# Interface replacements in an antibody Fv against a DUF4250 protein

The target is a DUF4250 domain-containing protein from Bacteroidales.

Target sequence: MLPEIKGEKYMTVLPEDPMILFSFINTKLRDNYVSLDELCDDMHISKADLVAKLGSVGFEYNPQQNKFW

Starting Fv, with heavy chain (HC) and light chain (LC) each numbered sequentially: VH: QVQLVQSGAEVKKPGSSVKVSCKASGGNKDDIIIHWVRQAPGQGLEWMGIIVISKGIIYYNQRFKGRVTITADESTSTAYMELSSLRSEDTAVYYCARPGDGDKGPFVLYVWGQGTLVTVSS VL: DIVMTQTPLSLSVTPGQPASISCRSSQSIPEIAGLKFLHWYLQKPGQSPQLLIYEVSNRASGVPDRFSGSGSGTDFTLKISRVEAEDVGVYYCMQVYQMPLTFGQGTKLEIK

All structures and effects described here come from computation, and none has been measured in an experiment.

## Candidate 1: LC I32Y

The bottom line on LC I32Y is poorer predicted binding. In the starting design, our first template, this CDR-L1 isoleucine rests against target P15 and F24. With tyrosine, no reliable pose emerges, so a poor fit of the larger ring is only a guess. The template stays.

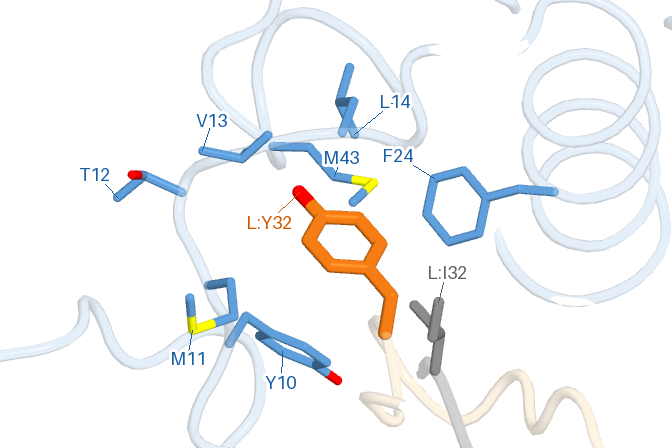
LC I32Y near target V13, L14 and F24, with the old side chain gray, the new one orange and target residues blue. Dashes in these pictures mark polar contacts in a single prediction; a bond that most other predictions lack is treated as absent in the text.

## Candidate 2: HC P106V

It seems that HC P106V, placed in the template, is highly favorable to predicted binding. This CDR-H3 residue still packs against helical target residues F22 and S23, and its backbone now hydrogen-bonds to S23. Proline lacks an amide hydrogen and restricts the backbone, so valine plausibly frees the loop to make this bond.

Elsewhere, the LC gains contacts with target V13, P15 and D17, while CDR-H2 loses some packing. HC P106V is carried forward.

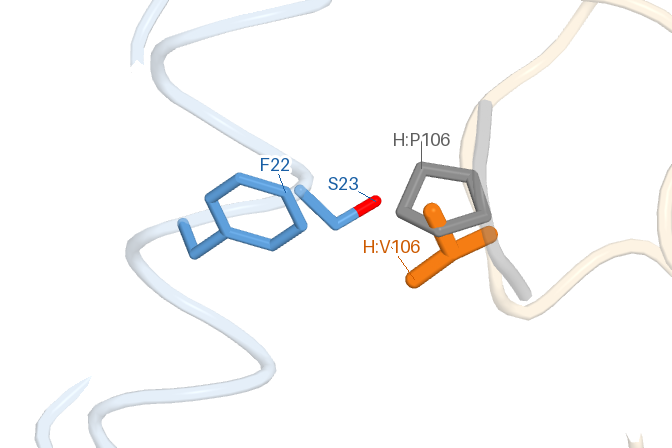
HC P106V with target F22 and S23.

## Candidate 3: LC A33Y + LC F37I

The LC A33Y + LC F37I variant is assessed here, and its modelled binding is weaker than the template's. In CDR-L1, alanine lies against target F24 and forms a backbone hydrogen bond with K28. Tyrosine instead engages the target loop from V13 to P15. Isoleucine at LC 37 loses the phenylalanine's packing against target P15 and I20.

The pose also shifts, costing HC contacts with target G58, K67 and W69. Either replacement could be responsible, and neither is kept.

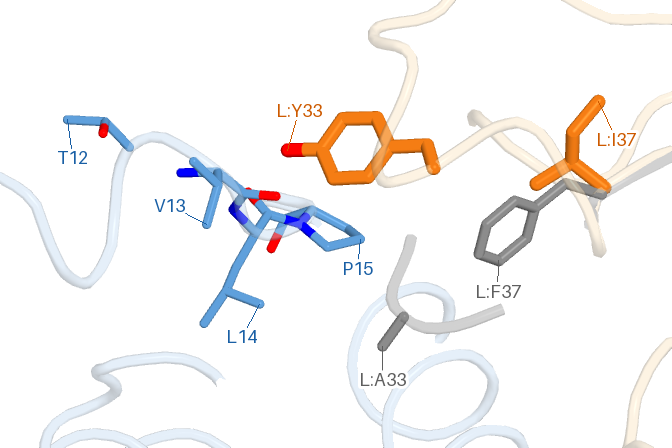
LC A33Y + LC F37I with target T12 to P15, the old binder laid onto the new pose.

## Candidate 4: HC S54T + LC V96S

Under HC S54T + LC V96S, the interface is predicted to weaken. The CDR-H2 serine hydrogen-bonds to target W69, whereas threonine only grazes it despite also having a hydroxyl. LC 96, in CDR-L3, hardly reaches target I20 in either form, and LC F37 loses contact with target P15. The missing hydrogen bond may matter, but the pair does not isolate it. Both replacements are dropped.

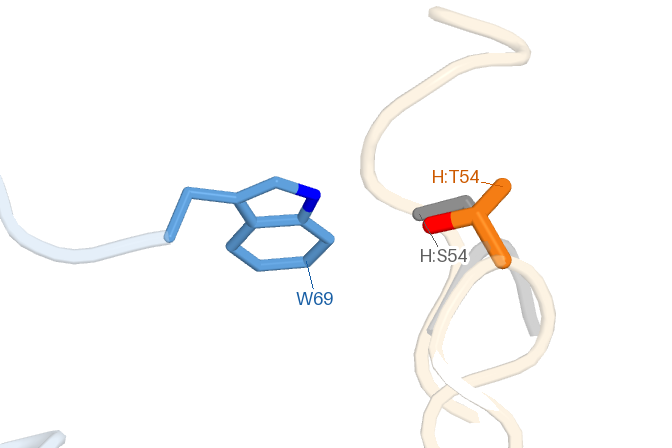
HC S54T with target W69.

## Candidate 5: LC I32N + LC A33F

The bottom line on LC I32N + LC A33F is much poorer computed binding. Asparagine hydrogen-bonds to the backbone of target V13 and still meets F24, but gives up isoleucine's packing against V13 and P15. Phenylalanine keeps the backbone bond to target K28 while leaving F24 for Y10, K28 and M43.

The HC also loses polar links to target K67 and W69. The new contacts apparently cannot make up for those displaced, and the template stands.

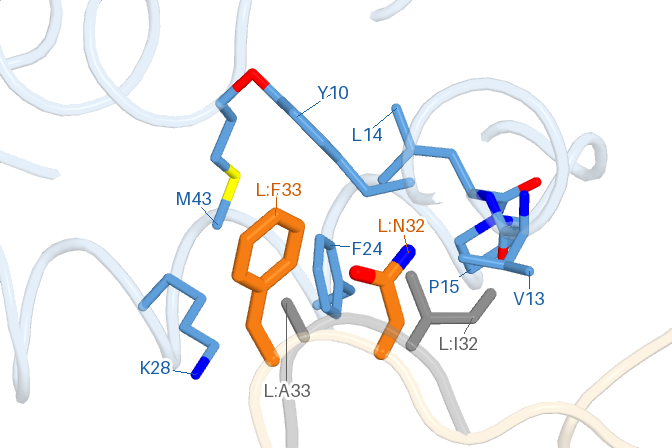
LC I32N + LC A33F with target Y10, V13, P15, F24, K28 and M43.

## Candidate 6: HC K55Y

Placed in the template, HC K55Y appears highly unfavorable to predicted binding. This CDR-H2 lysine does two jobs, hydrogen-bonding to the backbone of target G58 and W69 while lying against the tryptophan. A rigid ring probably cannot copy that arrangement, although the tyrosine pose is too uncertain to interpret. Lysine stays.

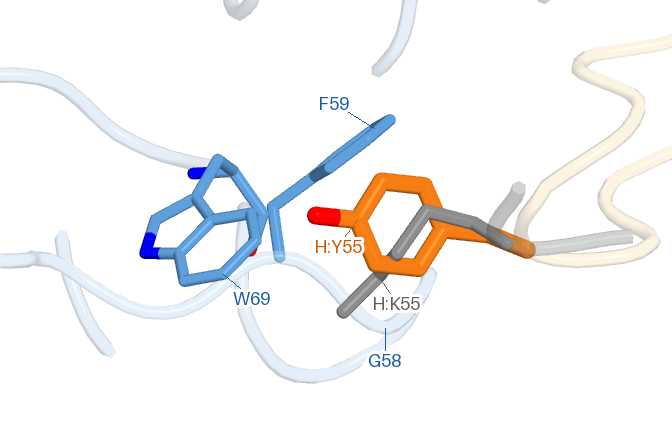
HC K55Y with target G58, F59 and W69.

## Candidate 7: LC M99R

For the LC M99R variant, binding is expected to be weaker than the template's. The CDR-L3 methionine touches target D17, M19 and I20, and its backbone hydrogen-bonds to D17. Arginine forms a salt bridge with D17 but loses that bond and both hydrophobic partners. Charged groups pay to shed water, so the bridge may return less than was given up. The replacement is set aside.

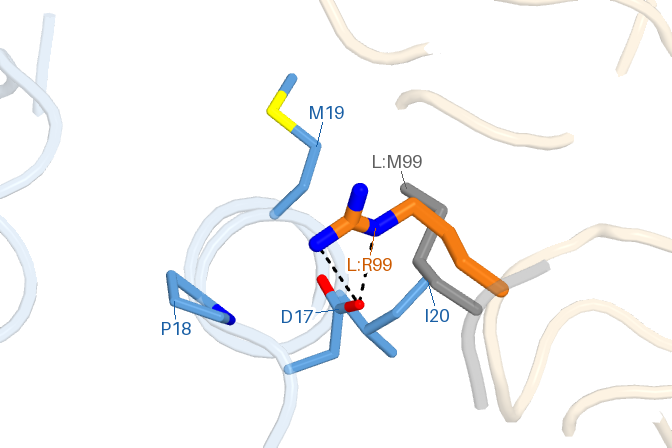
LC M99R with target D17, P18, M19 and I20.

## Candidate 8: HC D31Y + HC K55Y

Under HC D31Y + HC K55Y, the modelled interface becomes much weaker. In the template, the CDR-H1 aspartate forms a salt bridge with target K67, and both original residues lean on target W69. The double variant cannot be placed with confidence. HC K55Y is already very costly alone, so this says little about HC D31Y. Neither is retained.

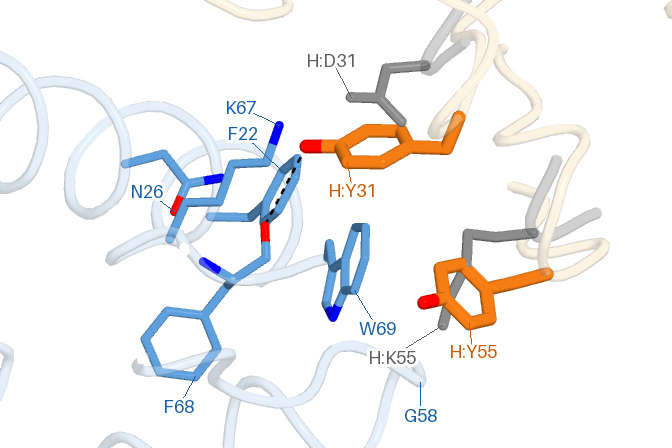
HC D31Y + HC K55Y with target F22, N26, G58, K67 and W69.

## Candidate 9: HC S54I

HC S54I comes down to poorer predicted binding. Isoleucine exchanges serine's hydrogen bond to target W69 for nonpolar contact with the same residue. As a lone replacement, it suggests that a small polar group suits this spot better than added bulk, even beside an aromatic ring. The template keeps serine.

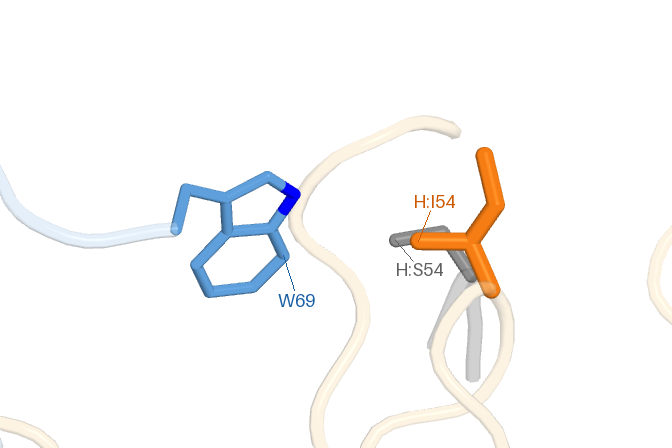
HC S54I with target W69.

## Candidate 10: HC S54R + LC V96I

It seems that HC S54R + LC V96I is strongly unfavorable to computed binding. Arginine loses the hydrogen bond to target W69 and finds no stable partner, while LC 96 still only brushes target I20. The contacts point toward HC 54, in line with the other replacements there, though a cost from LC V96I cannot be excluded. The template is unchanged.

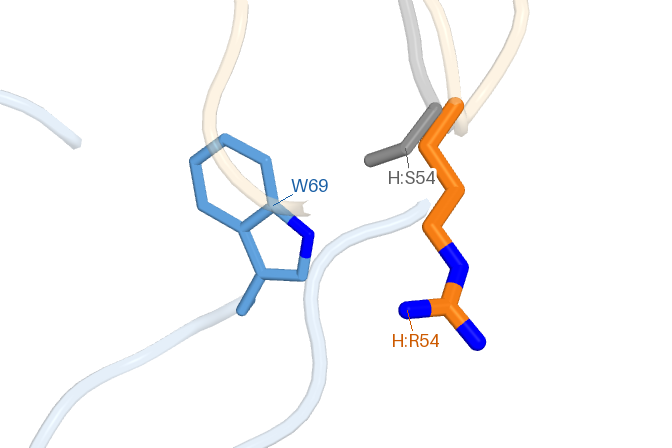
HC S54R with target W69.

## Candidate 11: LC L35I

The LC L35I variant is assessed here, and its predicted binding is stronger than the template's. Both isomers sit in CDR-L1 against helical target residues F24, T27 and K28, so the contacts do not explain the gain. Isoleucine branches closer to the backbone and may fit that surface more snugly. LC L35I joins HC P106V in the template.

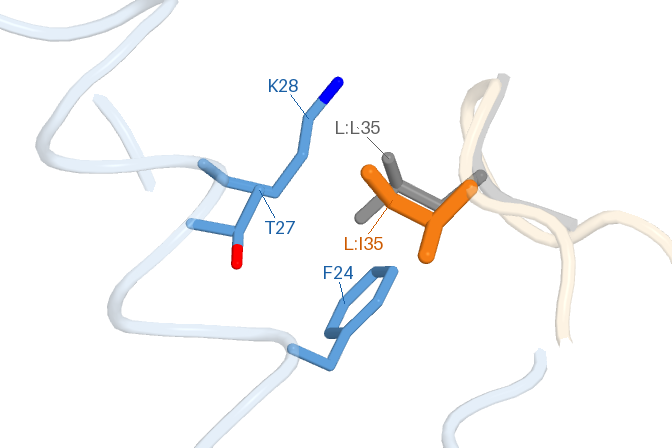
LC L35I with target F24, T27 and K28.

## Candidate 12: HC D30K

Under HC D30K, the interface is expected to become neither appreciably stronger nor weaker. This CDR-H1 aspartate only skims target W69 in the template, and lysine makes no lasting contact. Tolerance of a charge reversal is consistent with a position on the rim of the interface. Aspartate remains.

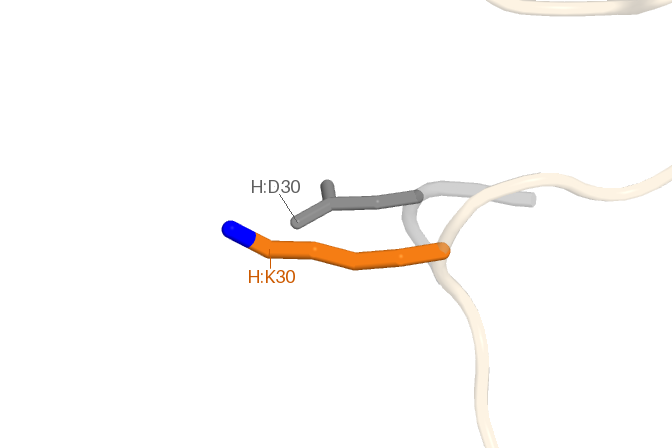
HC D30K, with no target residue near enough to be drawn.

## Candidate 13: HC Y59F + HC K104P

The bottom line on HC Y59F + HC K104P is improved predicted binding. In CDR-H2, tyrosine scarcely reaches target D17 and M19, whereas phenylalanine, lacking the hydroxyl, settles against nonpolar M19 and V57. In CDR-H3, a lysine that grazes target R30 becomes a proline that packs against N26, T27 and R30, with a backbone hydrogen bond to S23.

HC I50 now meets target M19, and HC D103 forms a salt bridge with target R30. Backbone bonds to R30 disappear, as does the bond from HC S54 to target W69. Closer packing at both sites may explain the net gain, but the credit cannot be divided. Both replacements enter the template.

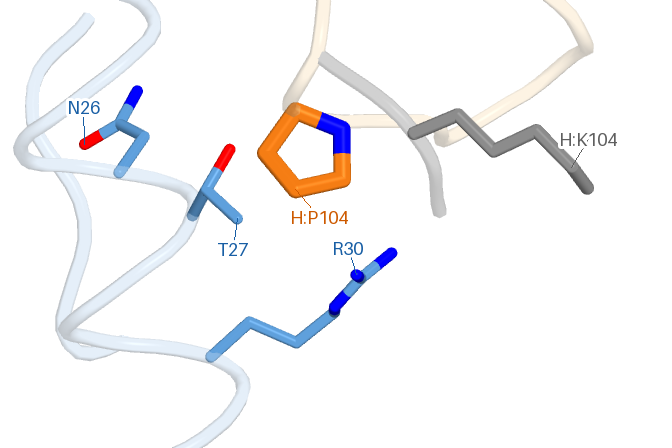
HC K104P with target N26, T27 and R30, the old binder laid onto the new pose.

## Candidate 14: HC I33W + HC I57E

In the template, HC I33W + HC I57E seems unfavorable to modelled binding. Tryptophan in CDR-H1 keeps contact with target W69 and adds M19, F22 and F59. Glutamate in CDR-H2 retains only target F59 from the V57 to F59 stretch that isoleucine covers, and HC P104 loses its bond to target S23.

A charge on this nonpolar patch may be costly, or the large ring may displace its neighbors. Neither replacement is adopted.

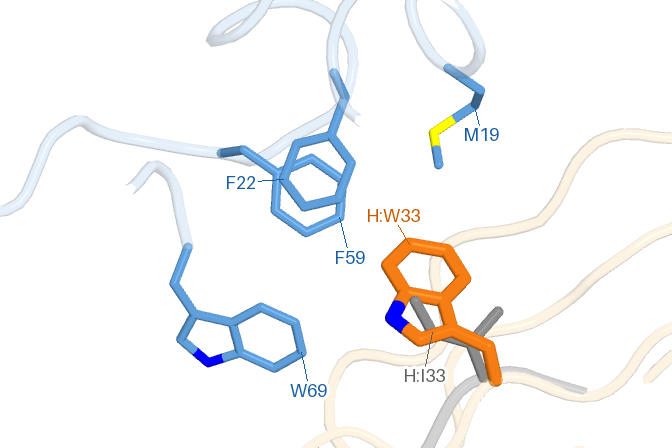
HC I33W with target M19, F22, F59 and W69.

## Candidate 15: HC K55I

For the HC K55I variant, computed binding is weaker than the template's. Isoleucine preserves packing against target F59 and W69, but its side chain cannot hydrogen-bond to the backbone of G58 and W69. Contacts regained by HC D31, V52 and S54 do not compensate. Together with HC K55Y, this suggests that lysine's long reach and amino group matter, and lysine is retained.

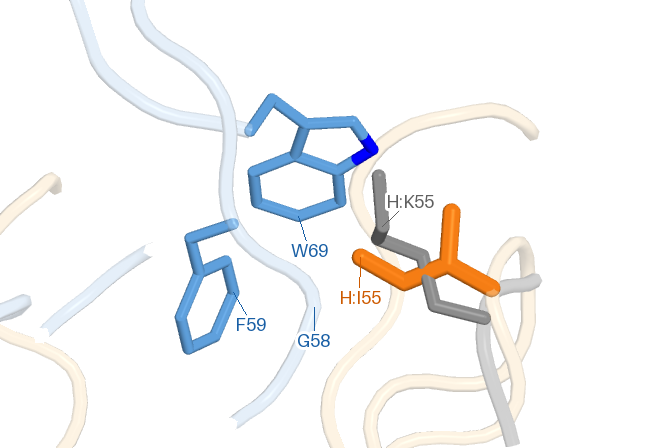
HC K55I with target G58, F59 and W69.

## Candidate 16: HC D31V + HC V52E

Under HC D31V + HC V52E, the predicted interface becomes weaker. HC 31 gives up only marginal contact with target K67 and W69. In CDR-H2, valine at HC 52 nestles against target M19 and W69, while glutamate merely brushes target F59. HC I33, K55 and P104 also lose contacts. Charge in a hydrophobic site is a likely cause, though it is not tested alone. The template stays.

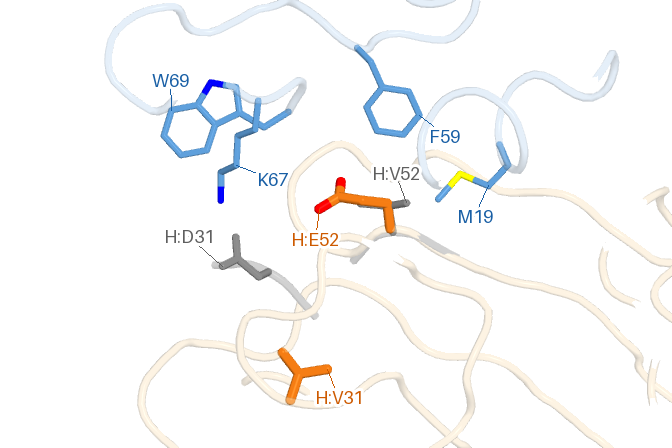
HC D31V + HC V52E with target M19, F59, K67 and W69.

## HC Y59F + HC K104P + HC P106V + LC L35I

The best design overall carries these four replacements. It has a confidently modelled interface and is predicted to bind far better than the starting Fv.

Its sequence: VH: QVQLVQSGAEVKKPGSSVKVSCKASGGNKDDIIIHWVRQAPGQGLEWMGIIVISKGIIFYNQRFKGRVTITADESTSTAYMELSSLRSEDTAVYYCARPGDGDPGVFVLYVWGQGTLVTVSS VL: DIVMTQTPLSLSVTPGQPASISCRSSQSIPEIAGIKFLHWYLQKPGQSPQLLIYEVSNRASGVPDRFSGSGSGTDFTLKISRVEAEDVGVYYCMQVYQMPLTFGQGTKLEIK

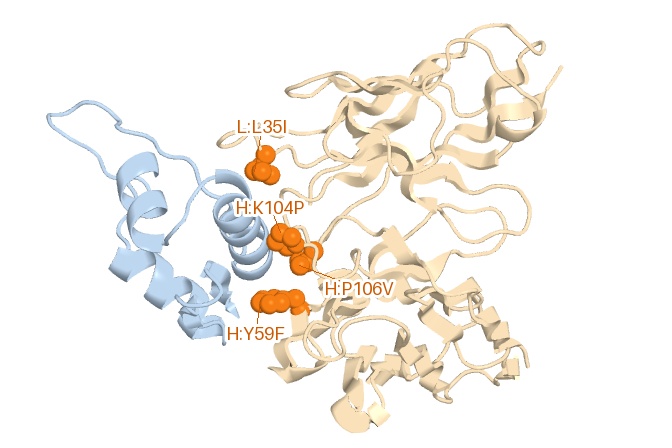
The whole final complex, with the target pale blue, the binder pale orange and side chains that differ from the start as orange spheres.

## What this target wants from a binder

Along the target helix from S23 to R30, the predictions favor a CDR-H3 with compact nonpolar residues whose backbones bond to S23: valine at HC 106 and proline at HC 104, the latter tested only alongside HC Y59F. HC D103 pairs with target R30, and aromatic HC F107 covers target M19 and I20.

Around target M19, V57, F59 and W69, they favor hydrophobic side chains, supplied by HC I33, I50, V52, I57 and F59. Lysine at HC 55 adds hydrogen bonds to the target backbone. Serine fares best among the residues tried at HC 54, although its hydrogen bond is absent from the final model.

On the LC, the preferred set is I32, a small A33, I35 and F37, spread over target P15, I20, F24 and K28, with LC M99 against target D17 and M19.

The predictions argue against replacing HC K55, enlarging HC S54 or putting aromatic rings at LC 32 and 33. They also disfavor trading hydrophobic packing for charged or polar groups, though much of that evidence comes from paired replacements.